The starting design is a 93-residue helical minibinder directed at COG4186, a predicted phosphoesterase or phosphohydrolase from Caudoviricetes. Every structure and binding effect described here is computed, not measured.

Target sequence: MSNVYVFSDPHFHHRNMAIRRGFENEIEMNDHIIKMYNSVVNKRDTCIILGDITMEKANYDILNCLNGIKHIVLGNHDEGQHTKILQQYVNKICGMLNYKGFILTHCPIHPSQLDFRYSKNIHGHVHADSLDDPRYINVSAEVINYTPVLLSSL

Starting binder: MMFLEKMNEKEKAFYQRLLATIAQSRKGGEEAIQKIVSELADEIRKQIKDPEIKLDLLKVAVNSLNAKHGLGLSYKRKEELVEKYAEKALEGN

Backbone model:
């Protein structure tokens, strides 16, 4: 049986983000994320990555270091013109994804979009969760200790 | 980081539930996150035997809750919180 994980905002190669996160540099951050990711995601598993893969550059080859099947929900730093390159490293690209009763997006969606019963929003992006609403689940890398979270646990 | 390599499957499952709890946690200030840290310390005590893993998970909880809720806690303050709840996490071996 394969597992499905969720994870957001790796920001691979992003030196300023690495410093903000407390790493010495982007190389240290990249290596840490790869190690944490691969410690839980196996080759048969799927991880849904909720965007901001890299910082505006199409240097996606680092995704080959990540185990398993990769489904991408595009973030605001994942330039659309680069999707032809990104698709060479991942299995699926979408703008948002409805999966197992969750709405998976890079940014939190407007609350009116969650007025249906049993719907929750799994998201990343925000540096502070301003919504005090239990329907929003923040899986940005630093919130979940750089470790993809098992979707069935949410 | 190295603590994941030490964990058995039951401990890894708990780690996943801890992260899920934090990802789903309600917004609050430092007092609210201390309540969550206290509850997590109690669950760590019940679910984890290795004291090094207990303390590592407590550090994860404080760091992750600080990040989720945008509290901007200093390194020193985060260490104080870990120390404050360490006995509760270690109690009962």
């Amino acid at each position: 049986m394969s597992n499905v994980y969720v994870f957001s905002d790796p920001h691979f190669h992003h030196r300023n983000m690495a410093i903000r996160r407390g790493f010495e540099n982007e190389i240290e951050m990249n290596d840490h994320i790869i190690k944490m990711y691969n410690s839980v995601v196996n080759k048969r598993d799927t991880c849904i990555i909720l965007g901001d893969i890299t910082m505006e550059k199409a240097n996606y080859d680092i995704l080959n270091c990540l185990n398993g099947i990769k489904h991408i929900v595009l973030g605001n730093h994942d330039e659309g013109q680069h999707t032809k390159i990104l698709q060479q490293y991942v299995n699926k690209i979408c703008g948002m994804l409805n999966y197992k009763g969750f709405i998976l997006t890079h940014c939190p969606i407007h609350p009116s979009q969650l007025d249906f019963r049993y719907s929750k929003n799994i998201h990343g992006h925000v540096h502070a969760d301003s919504l005090d609403d239990p329907r929003y689940i923040n899986v940005s890398a630093e919130v979940i200790n750089y470790t993809p979270v098992l979707l069935s646990s949410l | 980081m190295m603590f994941l390599e030490k964990m058995n499957e039951k401990e890894k499952a708990f780690y996943q539930r801890l992260l899920a709890t934090i990802a789903q946690s309600r917004k609050g200030g430092e007092e609210a996150i201390q309540k969550i840290v206290s509850e997590l310390a109690d669950e760590i005590r019940k679910q984890i035997k290795d004291p090094e893993i207990k303390l590592d998970l407590l550090k994860v909880a404080v760091n992750s809750l600080n990040a989720k809720h945008g509290l901007g806690l200093s390194y020193k303050r985060k260490e104080e919180l870990v120390e404050k709840y360490a006995e509760k996490a270690l109690e009962g071996n």

The binder's second helix, with Y15, Q16, L19, A20, A23 and Q24, lies along the target's C-terminal region, from I137 to L154. Just beyond it, binder R26 and K27 reach the target loop around D132. The fourth helix sets V60, S64, A67 and K68 against target N138 and E142 to N145, while the binder's N-terminus meets the target helix bearing K35 and M36. This design is the first lead, and each variant is built on and compared with the current lead.

## M1G + Y15T

Introduce M1G + Y15T and what you get is a decline in predicted binding. Binder M1 rests on target K35, and Y15 lies against T147 while hydrogen bonding to it and to N145. Neither shorter replacement holds a steady contact. Binder L4 also leaves target M36, and E5 loses its salt bridge to K35, so the whole N-terminal patch appears to loosen.

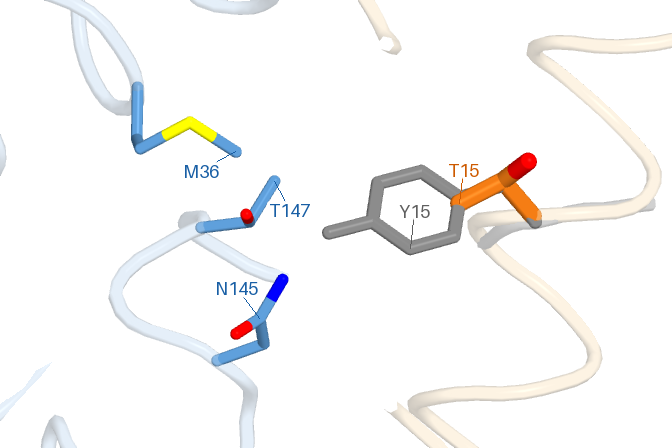
Y15T near target M36, N145 and T147, with the old side chain in gray, the new one in orange and target residues in blue. These views use one predicted model apiece and draw its polar contacts as dashes; some don't hold up in repeat predictions, and the text doesn't count them.

## Y15L + R26N

Should Y15L + R26N be made, recognition of the target is predicted to deteriorate sharply. Leucine has no hydroxyl to offer target N145 and T147, and it makes no lasting contact. Binder R26 forms a salt bridge with target D132 and leans on P134, whereas the shorter, neutral asparagine only grazes them. Either loss could account for the drop.

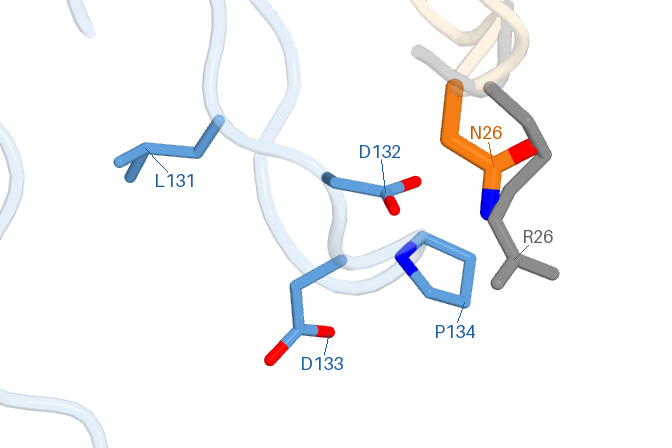
R26N beside the target loop from L131 to P134.

## K27V + S64F

Incorporating K27V + S64F is expected to reduce affinity severely, and the variant has no reliable pose. In the lead, binder K27 lies on target S130 and D132, and S64 hydrogen bonds to the backbone of V143. Phenylalanine cannot make that bond and may be too bulky for so close an approach, while valine lacks lysine's reach and charge.

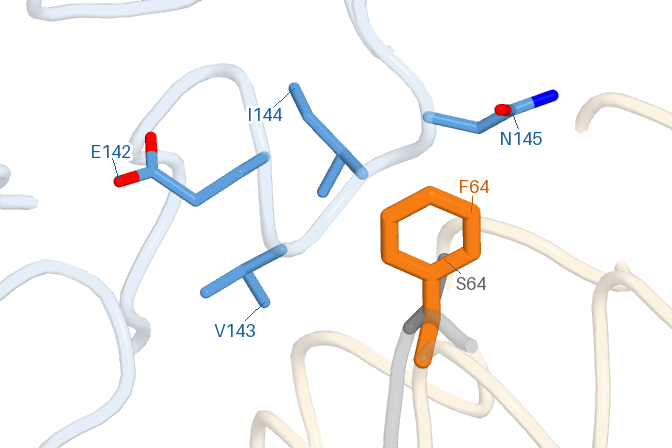
S64F with target E142, V143, I144 and N145.

## Q16E + L19T

The Q16E + L19T variant binds the target far worse in the model, with no dependable placement. Binder Q16 hydrogen bonds to the backbone of target P148 and L150, and glutamate gives up the amide's ability to donate such bonds. Binder L19 sits on target I144, T147 and V149, a largely nonpolar patch that the smaller threonine would probably cover poorly.

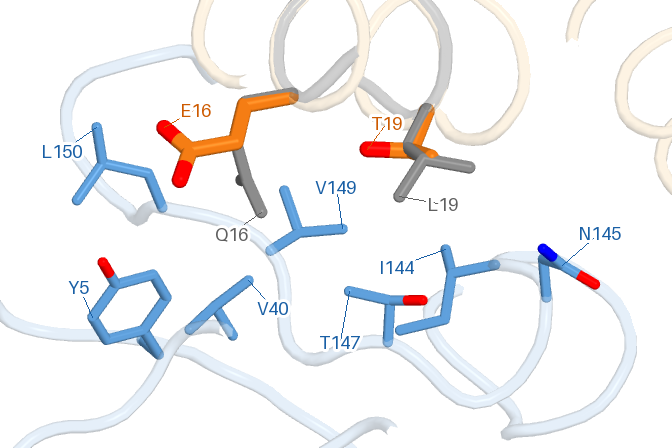
Q16E + L19T laid onto the lead's pose, near target I144, T147, V149 and L150.

## Y15H + Q16L

If the binder takes on Y15H + Q16L, its predicted engagement with the target is badly impaired, and no convincing pose emerges. Histidine is aromatic and polar but may fall short of target N145 and T147. Leucine could suit the surface of target V149 and L150, yet its side chain cannot reproduce the hydrogen bonding of binder Q16.

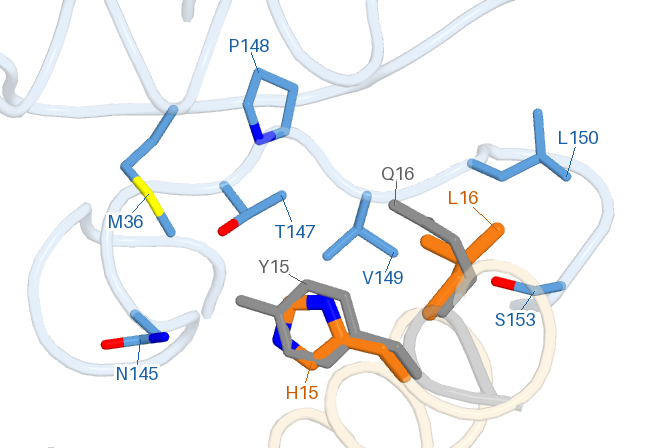
Y15H + Q16L laid onto the lead's pose, near target N145, T147, P148, V149 and L150.

## L4I + I22K

Introduce L4I + I22K and computed binding falls steeply. Binder I4 keeps target M36 and adds S39, while position 22 trades a glancing contact with target V143 for one with P134. The larger changes lie elsewhere. Binder A67 gains target A128 and a backbone hydrogen bond to S130, but E5 loses its salt bridge to target K35, A23 its backbone bond to N138, and Q24 its contact with I137. This suggests that the binder settles into a less favorable position.

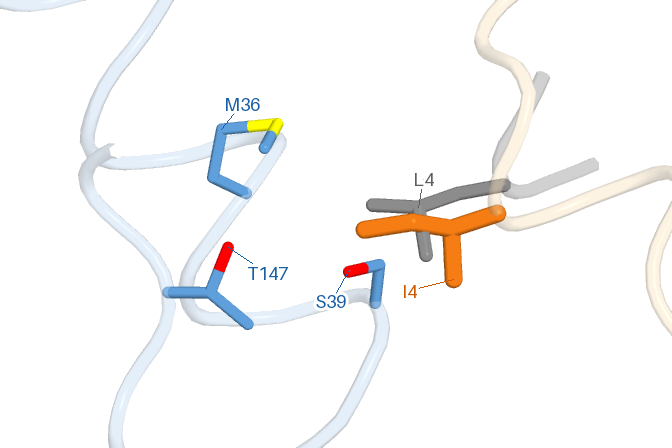
L4I with target M36, S39 and T147.

## A23S + V60L

Should A23S + V60L be made, predicted recognition deteriorates greatly, leaving the pose uncertain. Binder A23 comes close enough to target N138 for their backbones to hydrogen bond, and V60 rests on target N145. Both substitutions add volume where the chains already meet, so crowding is plausible, though it cannot be pinned on either.

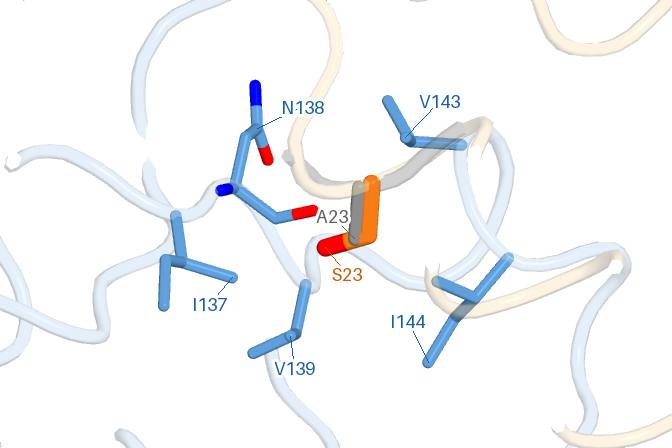
A23S laid onto the lead's pose, near target I137, N138, V139 and V143.

## K27R + Q47N

Incorporating K27R + Q47N boosts predicted affinity. Where binder K27 touches target S130 and D132, arginine lies against D129 and D132, and its broad, positively charged guanidinium should suit this acidic loop. Position 47, in the binder's third helix, has no steady contact before or after. Arginine is therefore the likelier cause, although it is not tested alone. Both substitutions are carried into the new lead.

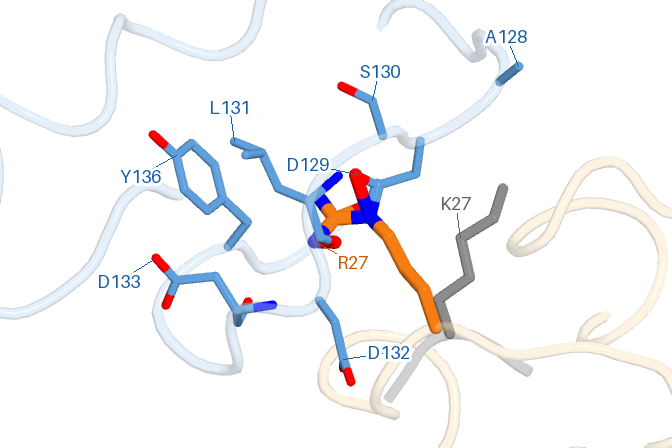
K27R beside the target loop containing D129, S130 and D132.

## F3L + A23S

The F3L + A23S variant is predicted to bind the target less well. Binder F3 only brushes target N145, and leucine loses even that. S23 keeps the backbone hydrogen bond to target N138, and binder Q24 gains a hydrogen bond to target K120. Serine can evidently fit at position 23 in this model, and the contacts do little to explain the decline.

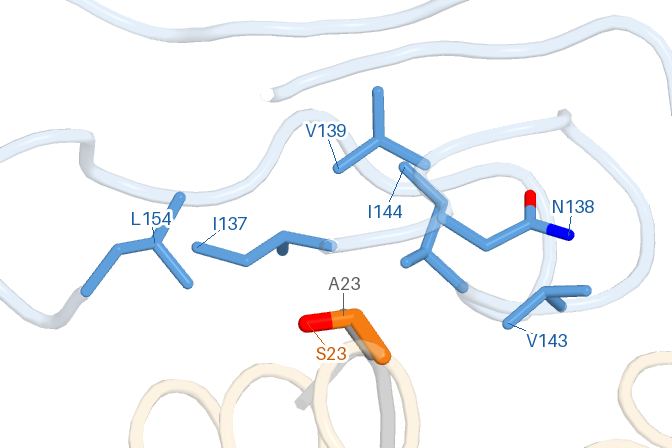
A23S with target I137, N138, V139, V143 and I144.

## L19N + A67Y

If the binder takes on L19N + A67Y, its engagement is expected to suffer heavily, and no trustworthy pose remains. Asparagine would put a polar amide on the target's I144, T147 and V149 patch, echoing the loss of nonpolar surface in L19T. Tyrosine, meanwhile, needs far more room than binder A67 takes up against target E142.

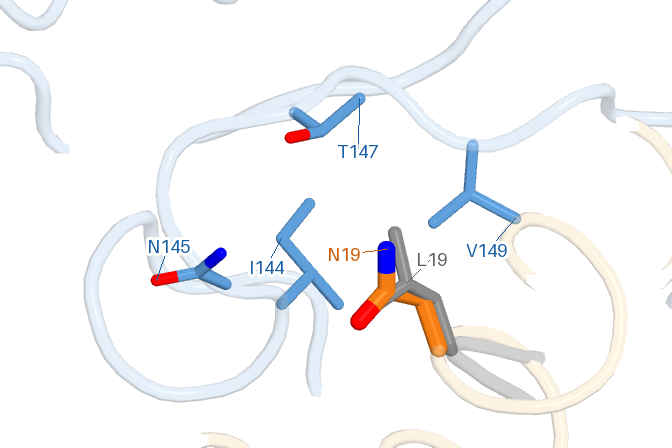
L19N with target I144, N145, T147 and V149.

## M2Y + L4S

Introduce M2Y + L4S and the result is a large decline in modelled binding. Binder M2 has no steady contact, while tyrosine reaches target K35. At position 4, serine hydrogen bonds to target S39 but gives up leucine's contact with M36. An exposed hydrogen bond, competing with water, may be a poor exchange for nonpolar packing.

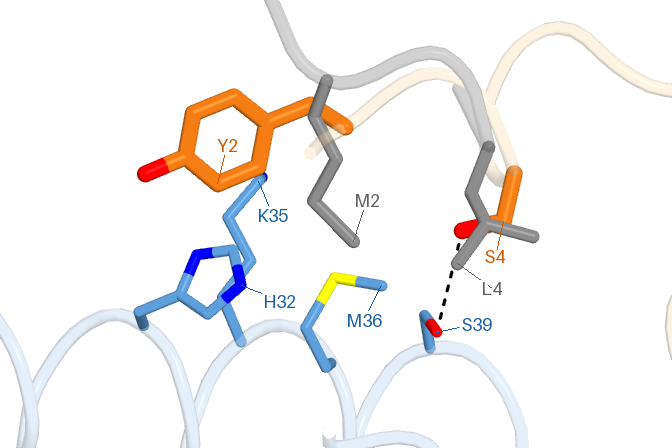
M2Y + L4S near target H32, K35, M36 and S39.

## M1S + K12L

Should M1S + K12L be made, recognition is predicted to improve. In the current lead, binder M1 no longer holds a steady contact, whereas S1 settles against target K35 and M36. Position 12 stays clear of the target as either lysine or leucine, so any effect there would be indirect, perhaps through stabilizing the second helix. The two effects cannot be separated, and both substitutions pass into the new lead.

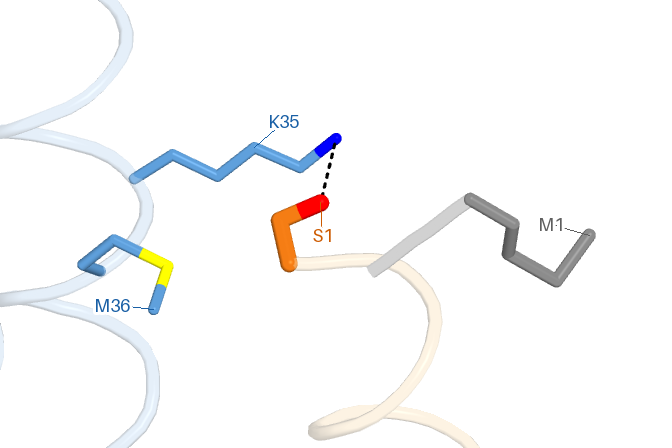
M1S at target K35 and M36, with the old binder laid onto the new pose.

## Q24R + R45S

Incorporating Q24R + R45S leaves predicted affinity essentially unaltered. Binder Q24 lies on target I137 and L154. Arginine keeps I137 and exchanges L154 for a hydrogen bond to the backbone of target S153, apparently an even trade. Binder position 45 makes no steady contact in either form. The current lead stands.

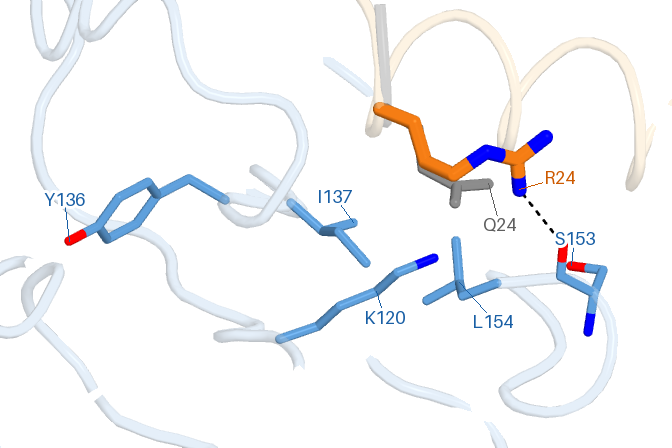
Q24R among target K120, Y136, I137, S153 and L154.

## S1V + A20S

The S1V + A20S variant binds the target much worse by prediction. Binder V1 still touches target K35 and M36, and S20 still touches S153, so the contacts do not explain the loss. Serine favors helices less than alanine does and might unsettle the second helix, but that is conjecture.

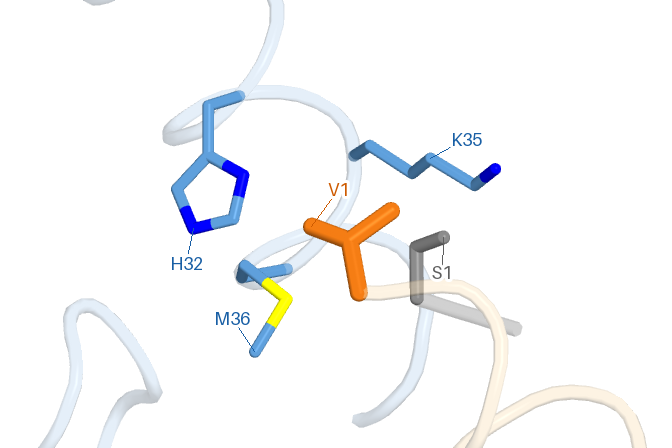
S1V near target H32, K35 and M36.

## L19W + R27S

If the binder takes on L19W + R27S, its computed engagement is severely impaired, with no clear binding position. Tryptophan is hydrophobic but may be too large for leucine's place on target I144, T147 and V149. In this lead, binder R27 hydrogen bonds to the backbone of target D129 and, through its own backbone, to D132. Serine is unlikely to match that reach.

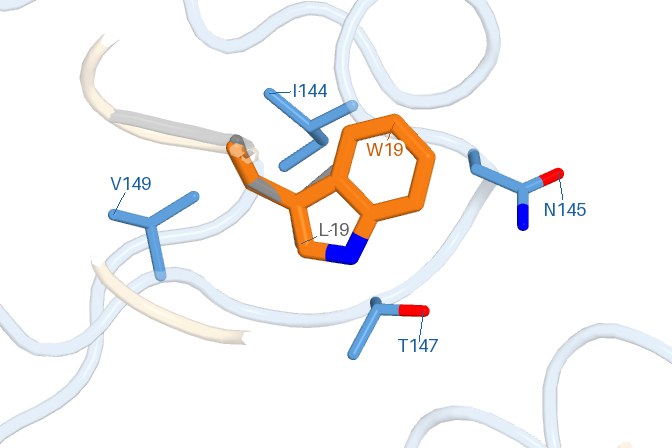
L19W with target I144, N145, T147 and V149.

## S1M + E9K

Introduce S1M + E9K and there is no real shift in predicted binding. The restored methionine touches target K35 and M36 as serine does, though binder L4 slips off target S39. Position 9 has no steady contact with either charge. Serine thus seems dispensable at position 1, which cautions against crediting it alone for the gain from M1S + K12L. The lead is unchanged.

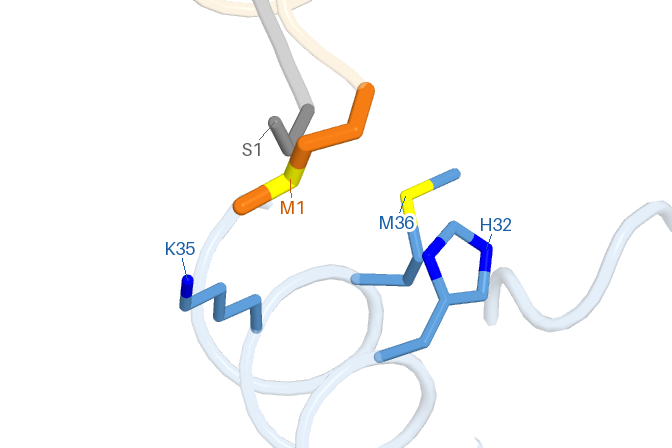
S1M near target H32, K35 and M36.

## L4E + Q24M

Should L4E + Q24M be made, recognition is expected to weaken. Binder M24 preserves glutamine's contacts with target I137 and L154. E4 keeps target M36 but loses S39, and binder M2 takes over target K35 from S1. The rearrangement centers on the N-terminus, which hints that a carboxylate suits the surface of M36 less well than leucine does.

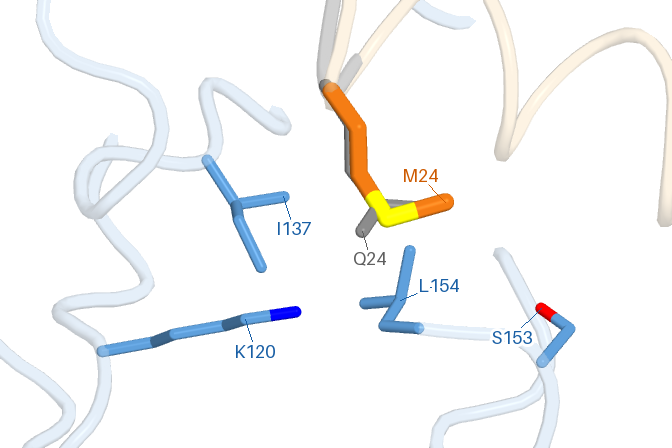
Q24M with target K120, I137, S153 and L154.

## Y15S + R26Y

Incorporating Y15S + R26Y reduces predicted affinity drastically, and the model cannot place the binder with confidence. Serine keeps a hydroxyl but lacks the ring that carries it toward target N145 and T147. Tyrosine at binder position 26 might lie against target P134, but it cannot form arginine's salt bridge with D132.

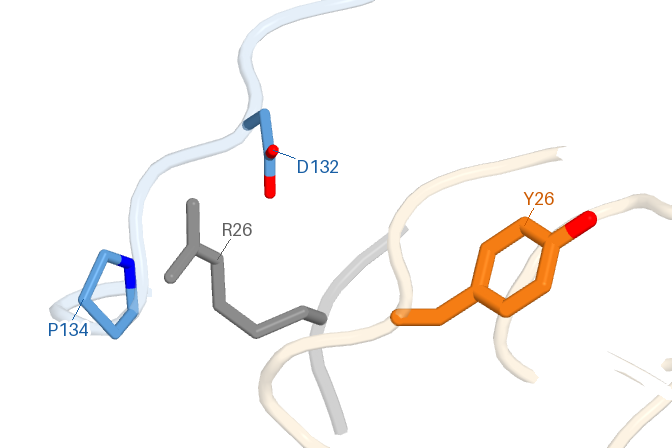
R26Y laid onto the lead's pose, beside target D132 and P134.

## What the predictions favor

The best design overall carries M1S + K12L + K27R + Q47N. It is predicted to bind far better than the starting design, and its interface is modelled with confidence.

Final binder: SMFLEKMNEKELAFYQRLLATIAQSRRGGEEAIQKIVSELADEIRKNIKDPEIKLDLLKVAVNSLNAKHGLGLSYKRKEELVEKYAEKALEGN

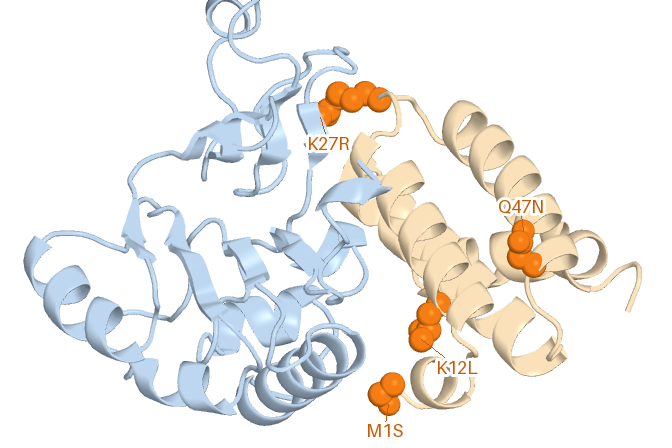
The final complex, with the target in pale blue, the binder in pale orange and side chains that differ from the start as orange spheres.

Because substitutions come in pairs, the preferences at individual positions are inferences. The predictions favor keeping the center of the binder's second helix intact: tyrosine at 15 to reach target N145 and T147, glutamine at 16 to bond with the backbone of P148 and L150, and a medium-sized hydrophobic leucine at 19 over I144, T147 and V149. Every variant that alters one of these fares worse.

The target's acidic loop at D129 and D132 appears to want long, positive side chains, with arginine favored at binder positions 26 and 27. Where the chains approach closely, the models favor alanine at binder positions 20, 23 and 67, valine at 60, and serine at 64 for its bond to the backbone of target V143. Leucine is the best-supported choice at binder position 4, against target M36 and S39. There is more latitude at binder position 1, where serine and methionine both serve, and at 24, where arginine can stand in for glutamine.

The changes to avoid, on these predictions, are polar or oversized residues at binder position 19, loss of hydrogen bonding at 15 and 16, loss of positive charge facing the acidic loop, and added bulk on the contacting face of the fourth helix.